Designing a minibinder against cytochrome b pre-mRNA-processing protein 3

The surface this binder covered on bacterial cytochrome b pre-mRNA-processing protein 3 was mostly helical, a patch of hydrophobic side chains with charged residues around its rim. The binder, 70 residues long, lay against it using its first and third helices.

Target sequence: MPNSRAVAGGVAGLARNFANQGPAEALRRFNLEGMAGAPAEDVFVALTDMLCPAGGTIDEAIARDAMLETVADLAASGVGNFDELSADDLCEFFIGVVSRSIEGKILNEVGTNAIAAPSDIAGVERAQSMLHDFVEGCVRDEFDARGTDLGDLDAAAVDRFVNDLYSAALDLVEALGDDG

Starting binder sequence: LIMELIFSVLMSVRENKEDEVEEYLKELLKELENDENAEYYIKIFKAFLKILKKYNPEIYEKVMKEIEER

The predicted pose of the binder on its target:
């Protein structure tokens, strides 16, 4: 999951810089500082294009889908402009990106038919919703257990934090892929 | 239905609701007895359950033992 970890690391770094330096400076690394006053959805879509270049690999698609699905969640919650967000809002976005990237990897390894019977579209949707709730709960527990405000970490500590979160998820993916 | 039961057991284990774990697990194992793909679903269930071992090792071990007995 190298692309997904790199994208999550970019979001964590954004959240860190947002907390310490404010919205415009946090966007400066992505050449998006002029969008600090734009709708948050528009900012995160632009950030998706910067962090998730159009590639042909499954991992690149997983990373991009995780970002866009999390942006859709943010938009549904009715947030306003990017500069009106709190540091906590950025942490919630980060948790969403990590969770949805892990869900995407799980679905790729096991296939959607394993989640529900092929003839039951409503059952597929329910099972996928339950998978999301389970994965997000586990990610949030790991985030909370570490007791970390992303704004308090240096850049290397942010990278270690992201890698540690993905290590818990990799045990699941390895167990599913290793069955013979 | 089977995947819904799997996640119901997993969430009950995560929440330490041992009575709910027992109820959902019994229902899951009953449904698996009638399913041609039972081994595949058990594989998936064990993989997800492994995540929960660090949170509740006693319930994890009880659930694993019951799966192996059936």
């Amino acid at each position: 999951m190298p692309n997904s970890r790199a994208v999550a690391g970019g979001v964590a770094g954004l959240a860190r810089n947002f907390a310490n330096q404010g919205p415009a400076e946090a966007l400066r690394r992505f050449n998006l500082e002029g969008m600090a006053g734009a709708p948050a959805e528009d900012v995160f879509v632009a950030l998706t294009d910067m962090l998730c270049p159009a590639g042909g690999t499954i991992d690149e698609a997983i990373a991009r889908d995780a970002m866009l699905e999390t942006v859709a969640d943010l938009a549904a919650s009715g947030v306003g402009n990017f500069d009106e967000l709190s540091a906590d809002d950025l942490c919630e976005f980060f948790i969403g990106v990590v969770s949805r990237s892990i869900e995407g990897k799980i679905l790729n390894e096991v296939g959607t038919n394993a989640i529900a019977a092929p003839s039951d579209i409503a059952g597929v949707e329910r099972a996928q919703s339950m998978l999301h709730d389970f994965v997000e709960g586990c990610v949030r527990d790991e985030f909370d257990a570490r007791g970390t405000d992303l704004g308090d970490l240096d850049a290397a500590a942010v990278d270690r934090f992201v890698n540690d979160l993905y290590s818990a998820a990799l045990d699941l993916v390895e167990a599913l892929g290793d069955d013979g | 239905l089977i995947m819904e039961l799997i996640f119901s057991v997993l969430m009950s284990v995560r929440e330490n609701k041992e009575d709910e774990v027992e109820e959902y697990l019994k229902e899951l194992l009953k449904e698996l007895e009638n399913d041609e793909n039972a081994e595949y679903y058990i594989k998936i269930f064990k993989a997800f359950l492994k995540i929960l071992k660090k949170y509740n090792p006693e319930i994890y071990e009880k659930v694993m033992k019951e799966i192996e007995e059936r």

The structures and binding effects described here were all computed, so they are plausible estimates rather than measurements.

At the outset, the binder's F7, L10, M11, F48 and L52 rested on a patch that included the target's M130, L131 and F134. Around it, the binder's E4, R14, K43 and K54 formed salt bridges with the target's R126, D141, D179 and E142, respectively. Each trial altered the best design so far, called the parent, and was compared with it.

1. Changing F to L at position 7 and M to L at position 11, both in the first helix, was predicted to leave binding about the same. L7 kept the phenylalanine's contacts with the target's M130 and L131 and added A127, while L11 stayed against D133 and F134 and added M130. The leucines seemed adequate hydrophobic substitutes, but the parent was kept.

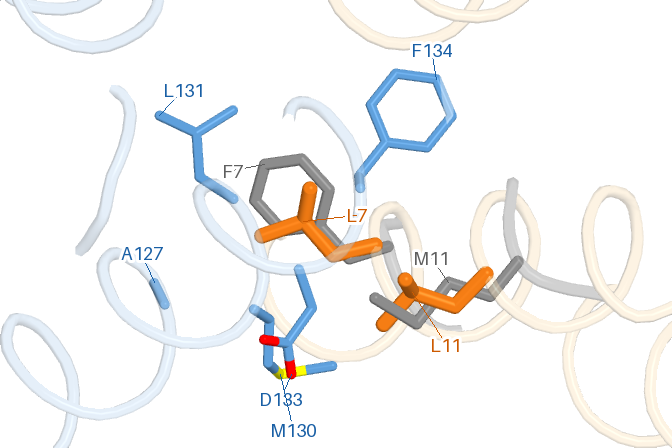
F to L at position 7 and M to L at position 11 near the target's M130, L131 and F134, with old side chains gray, new ones orange and target residues blue. Throughout, dashed lines are the polar contacts of just the one model drawn; a bond that most other predictions lack is treated as absent in the text.

2. For I to W at position 51, in the third helix, the predicted effect was neutral. The isoleucine had only grazed the target's F134, C138 and L172, whereas tryptophan packed against them and reached I102, V135 and A168. There was room for a large ring, but the extra contact brought no clear gain and the change was dropped.

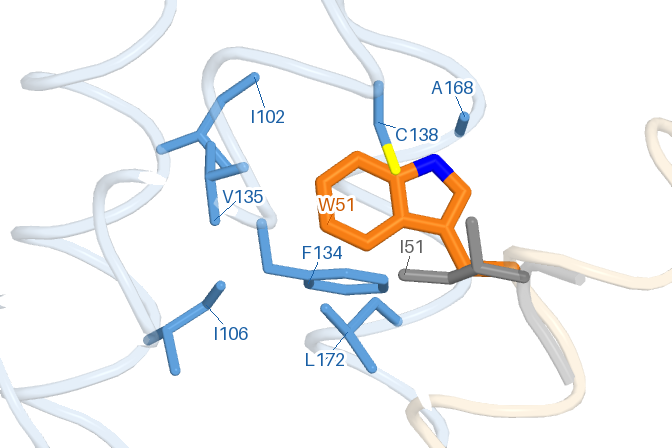
I to W at position 51, with the target's I102, F134, V135, C138, A168 and L172.

3. Combining F to S at position 7 with I to A at position 51 was expected to hurt. The binder could no longer be placed reliably. Losing the ring that covered the target's M130 and L131 was a plausible cause, though the smaller side chain at 51 may also have mattered.

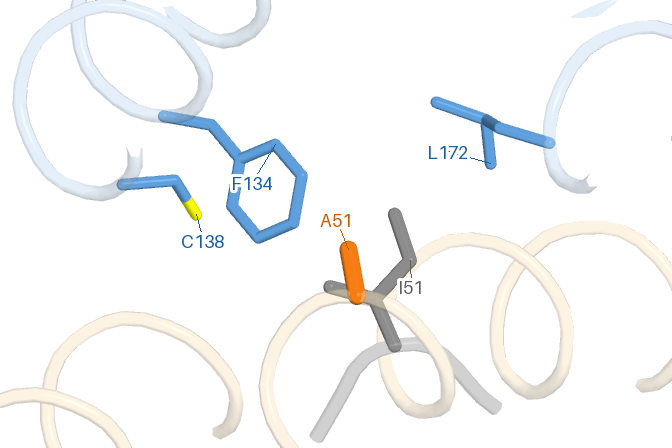
I to A at position 51, beside the target's F134, C138 and L172.

4. L to K at position 52, in the third helix, was predicted to impair binding. Leucine had rested on the target's F134, and with lysine no dependable complex emerged. Lysine perhaps gave up that hydrophobic packing without finding a good replacement.

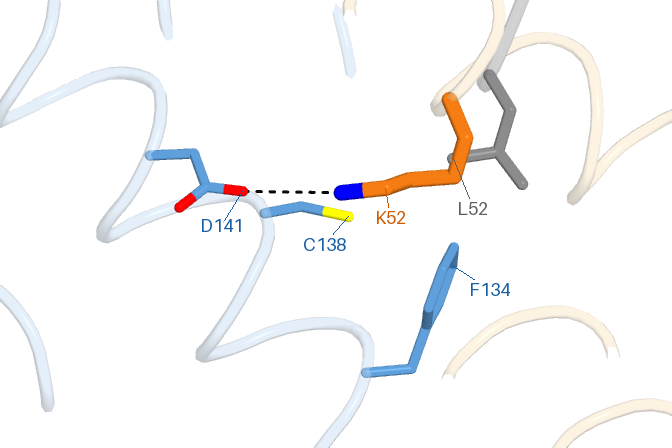
L to K at position 52, near the target's F134, C138 and D141.

5. I to V at position 44, also in the third helix, was expected to make little difference. Valine, shorter by a carbon, still touched the target's L176 as isoleucine had. The parent stayed as it was.

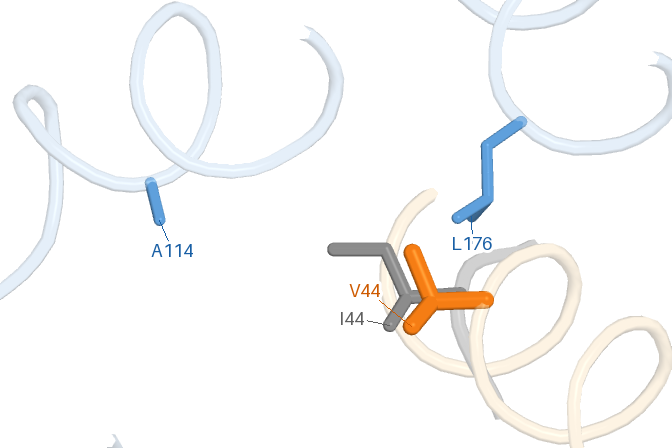
I to V at position 44, with the target's A114 and L176.

6. The calculation disfavored E to F at position 4 together with K to H at position 54, and left the binder's position uncertain. E4, early in the first helix, had paired with the target's R126, and K54, in the third, with E142. Phenylalanine is uncharged and histidine usually is, so both salt bridges were probably lost, but neither change could be blamed alone.

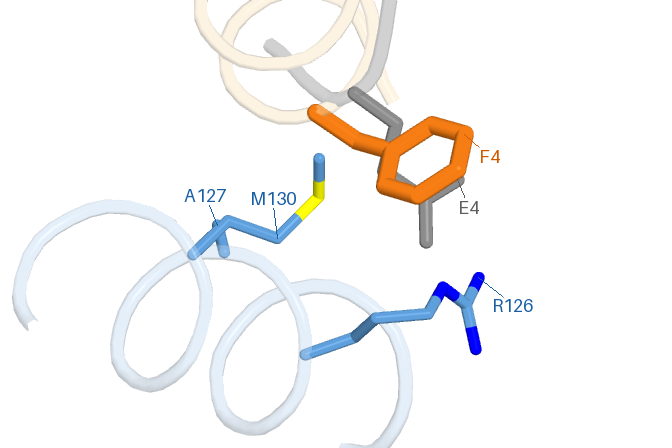
E to F at position 4, near the target's R126, A127 and M130.

7. L to R at position 52 was predicted to improve binding, and this design became the parent. Arginine kept the leucine's contact with the target's F134, added C138 and formed a salt bridge with D141, while the binder's Y55 gained contact with A145. Given the lysine result, charge alone seemed insufficient. Arginine's longer reach and flat, hydrogen-bonding tip may have let it pack and pair at once.

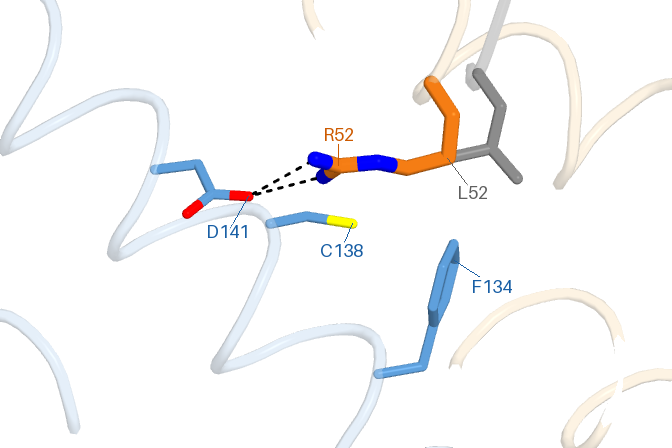
L to R at position 52, with the target's F134, C138 and D141.

8. Y to F at position 55, in the third helix, was expected to reduce affinity sharply. Tyrosine had lain against the target's D141, E142 and A145 and hydrogen bonded to E142. Phenylalanine lacks the hydroxyl, and no convincing pose was found, suggesting that this parent relied on the bond.

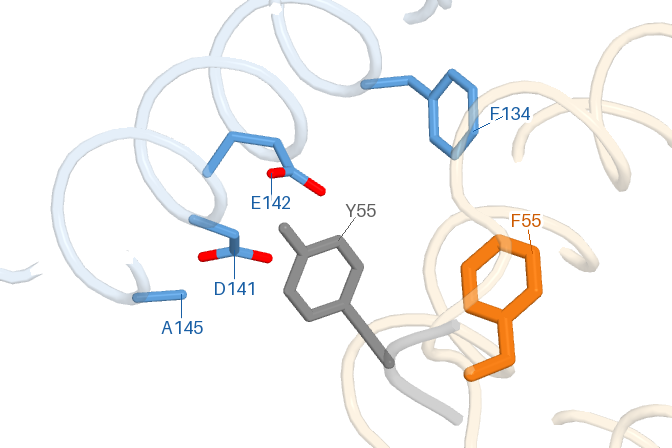
Y to F at position 55, near the target's D141, E142 and A145.

9. The predicted effect of I to L at position 44 with R to E at position 52 was negative. L44 kept the target's L176 and added V110, but E52 only brushed F134 and lost arginine's link to D141. The binder's R14 also let go of G137 and D141, and new contacts elsewhere did not compensate. Repulsion between glutamate and D141 was a likely contributor, although the changes were not tested separately.

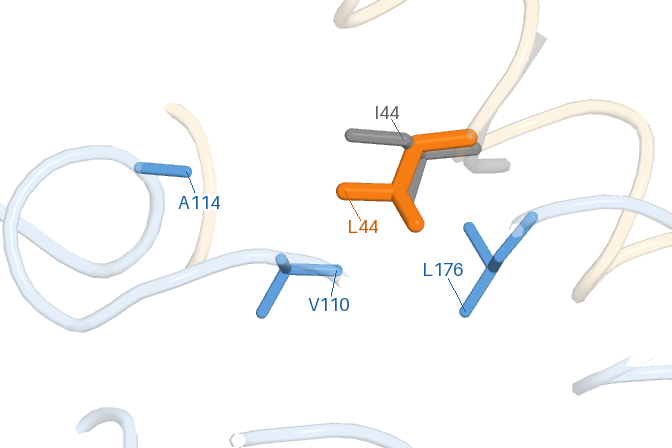
I to L at position 44, with the target's V110, A114 and L176.

10. R to Q at position 52 was strongly disfavored by the calculation, which produced no trustworthy arrangement. Glutamine is shorter than arginine and neutral, so it could not form the salt bridge with the target's D141. It presumably also covered F134 less well than either arginine or leucine.

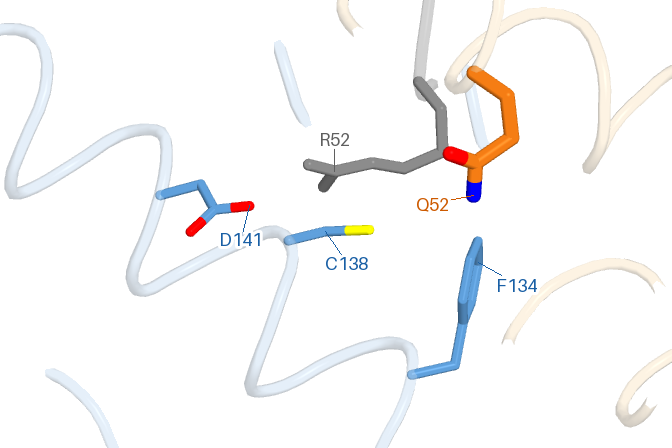
R to Q at position 52, beside the target's F134, C138 and D141.

11. Changing E to A at position 4 and M to F at position 11 was expected to hurt badly. The binder's placement became unreliable. Alanine removed the charge that had paired with the target's R126, and a rigid ring may have crowded F134 where flexible methionine had fitted. Either or both could have been responsible.

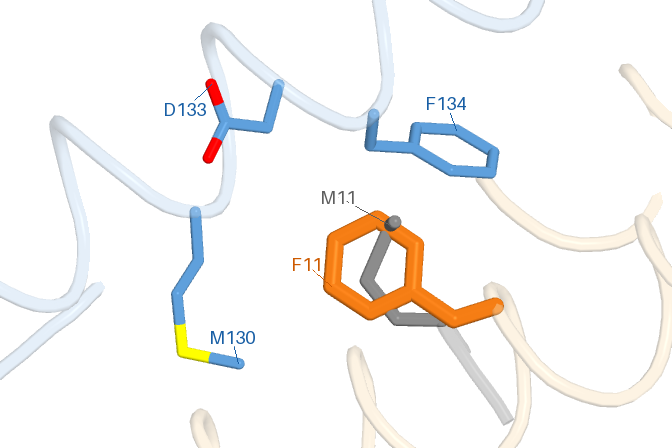
M to F at position 11, near the target's M130, D133 and F134.

12. R to W at position 52 was predicted to impair binding severely, and no credible pose remained. Tryptophan could not pair with the target's D141 as arginine had, and it may have been too broad for the space beside F134 and C138.

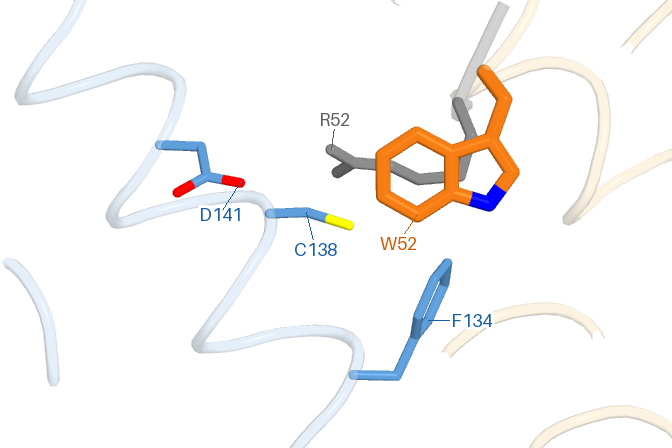
R to W at position 52, with the target's F134, C138 and D141.

13. For R to K at position 14, in the first helix, the predicted effect was strongly negative. Arginine had packed on the target's G137, hydrogen bonded to its backbone and formed a salt bridge with D141. Lysine kept the charge but gave no well-defined complex, perhaps because its shorter side chain could not serve both partners.

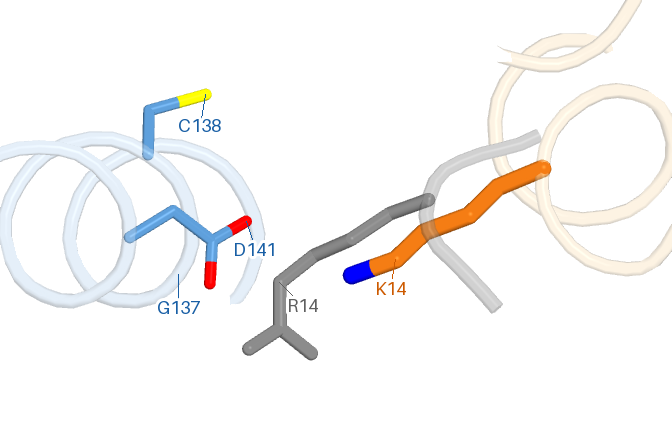
R to K at position 14, near the target's G137, C138 and D141.

14. E to A at position 66, in the fourth helix, was expected to enhance affinity greatly, and the change was carried forward. Neither side chain made steady contact with the target, so the contacts did not explain the gain. Alanine might have steadied the helix, or removing a negative charge might have suited this acidic target.

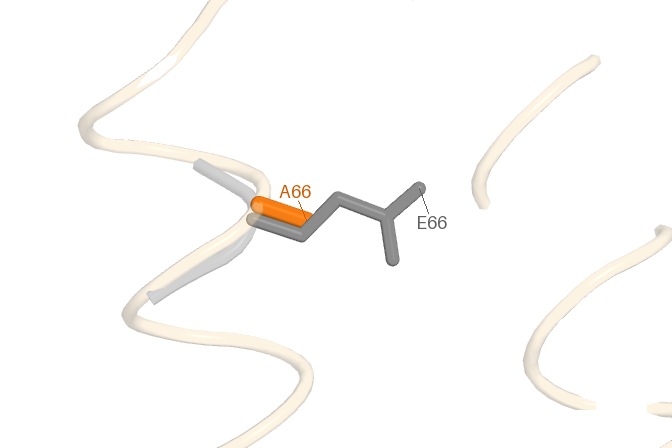
E to A at position 66, with no target residue close enough to be drawn.

15. R to K at position 14, now on the parent carrying A66, was again expected to hurt greatly. Arginine's links to the target's G137 and D141 gave way to an uncertain pose, reinforcing the inference that its shape mattered as well as its charge.

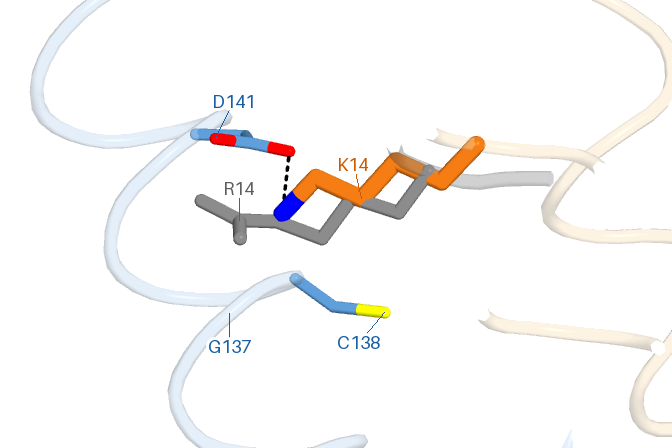
R to K at position 14, beside the target's G137, C138 and D141.

16. M to N at position 11 was predicted to have little net effect. Asparagine touched the target's F134 as methionine had, and its amide added hydrogen bonds to the backbone of M130 and F134. Possibly offsetting this, the binder's L1 and E4 lost contact with the target's G123 and A127, and R14 lost its hydrogen bond to G137. The parent was retained.

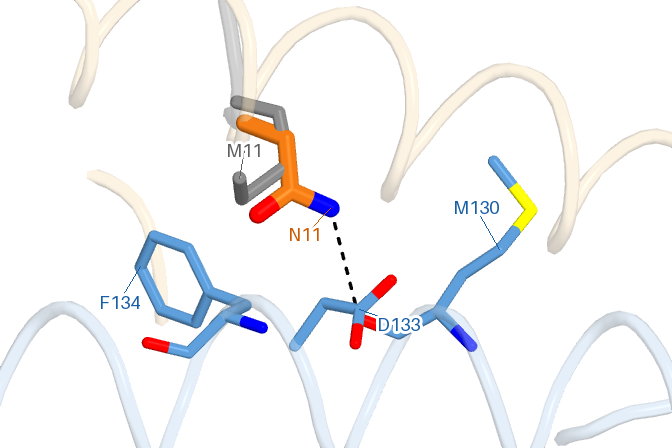
M to N at position 11, with the target's M130, D133 and F134.

17. M to N at position 11 together with Y to F at position 55 was favored by the calculation, and both were kept. N11 again bonded to the target's backbone. F55 lost tyrosine's hydrogen bond to E142 but packed along D141, E142 and A145, while the binder's R14 lost its polar links to G137 and D141. Since N11 alone had been neutral and F55 strongly disfavored in an earlier parent, the hydroxyl's value apparently depended on context, perhaps on N11, A66 or both.

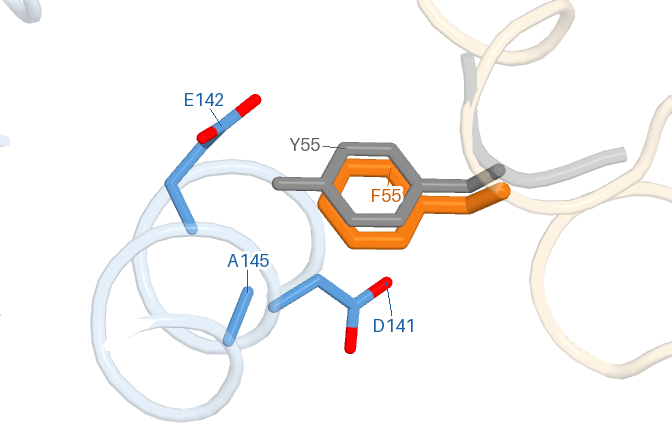
Y to F at position 55, with the target's D141, E142 and A145.

That design was the best overall and was predicted to bind far better than the start, with a confidently modelled interface. It carried M to N at position 11, L to R at position 52, Y to F at position 55 and E to A at position 66.

Final binder sequence: LIMELIFSVLNSVRENKEDEVEEYLKELLKELENDENAEYYIKIFKAFLKIRKKFNPEIYEKVMKAIEER

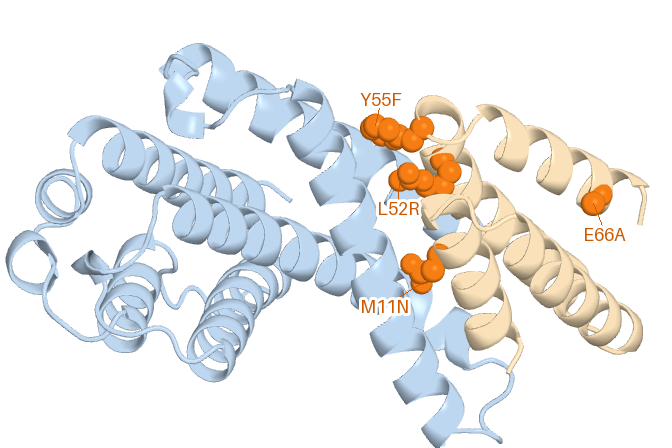
The whole final complex, with the target pale blue, the binder pale orange and side chains that differ from the start as orange spheres.

For this target, the predictions favored a hydrophobic center, with the binder's F7, L10 and F48 covering the target's M130, L131 and F134, and I44, A47 and I51 lying against L172 and L176. Leucine at 7, valine at 44 and tryptophan at 51 were tolerated without benefit. Position 11 accepted methionine, leucine or a backbone-bonding asparagine.

At the rim, the predictions favored arginine at binder position 52, spanning the target's F134 and D141, and arginine at 14, beside G137. The binder's E4 and K54 faced opposite charges on R126 and E142 and looked worth keeping, though they were only tested in paired changes. Position 55 suited an aromatic ring, with phenylalanine favored only alongside N11 and A66, and alanine was preferred at 66, away from the interface. The changes to avoid, by these predictions, were lysine at 14 or 52, glutamine, tryptophan and probably glutamate at 52, and shrinking 7 and 51 together.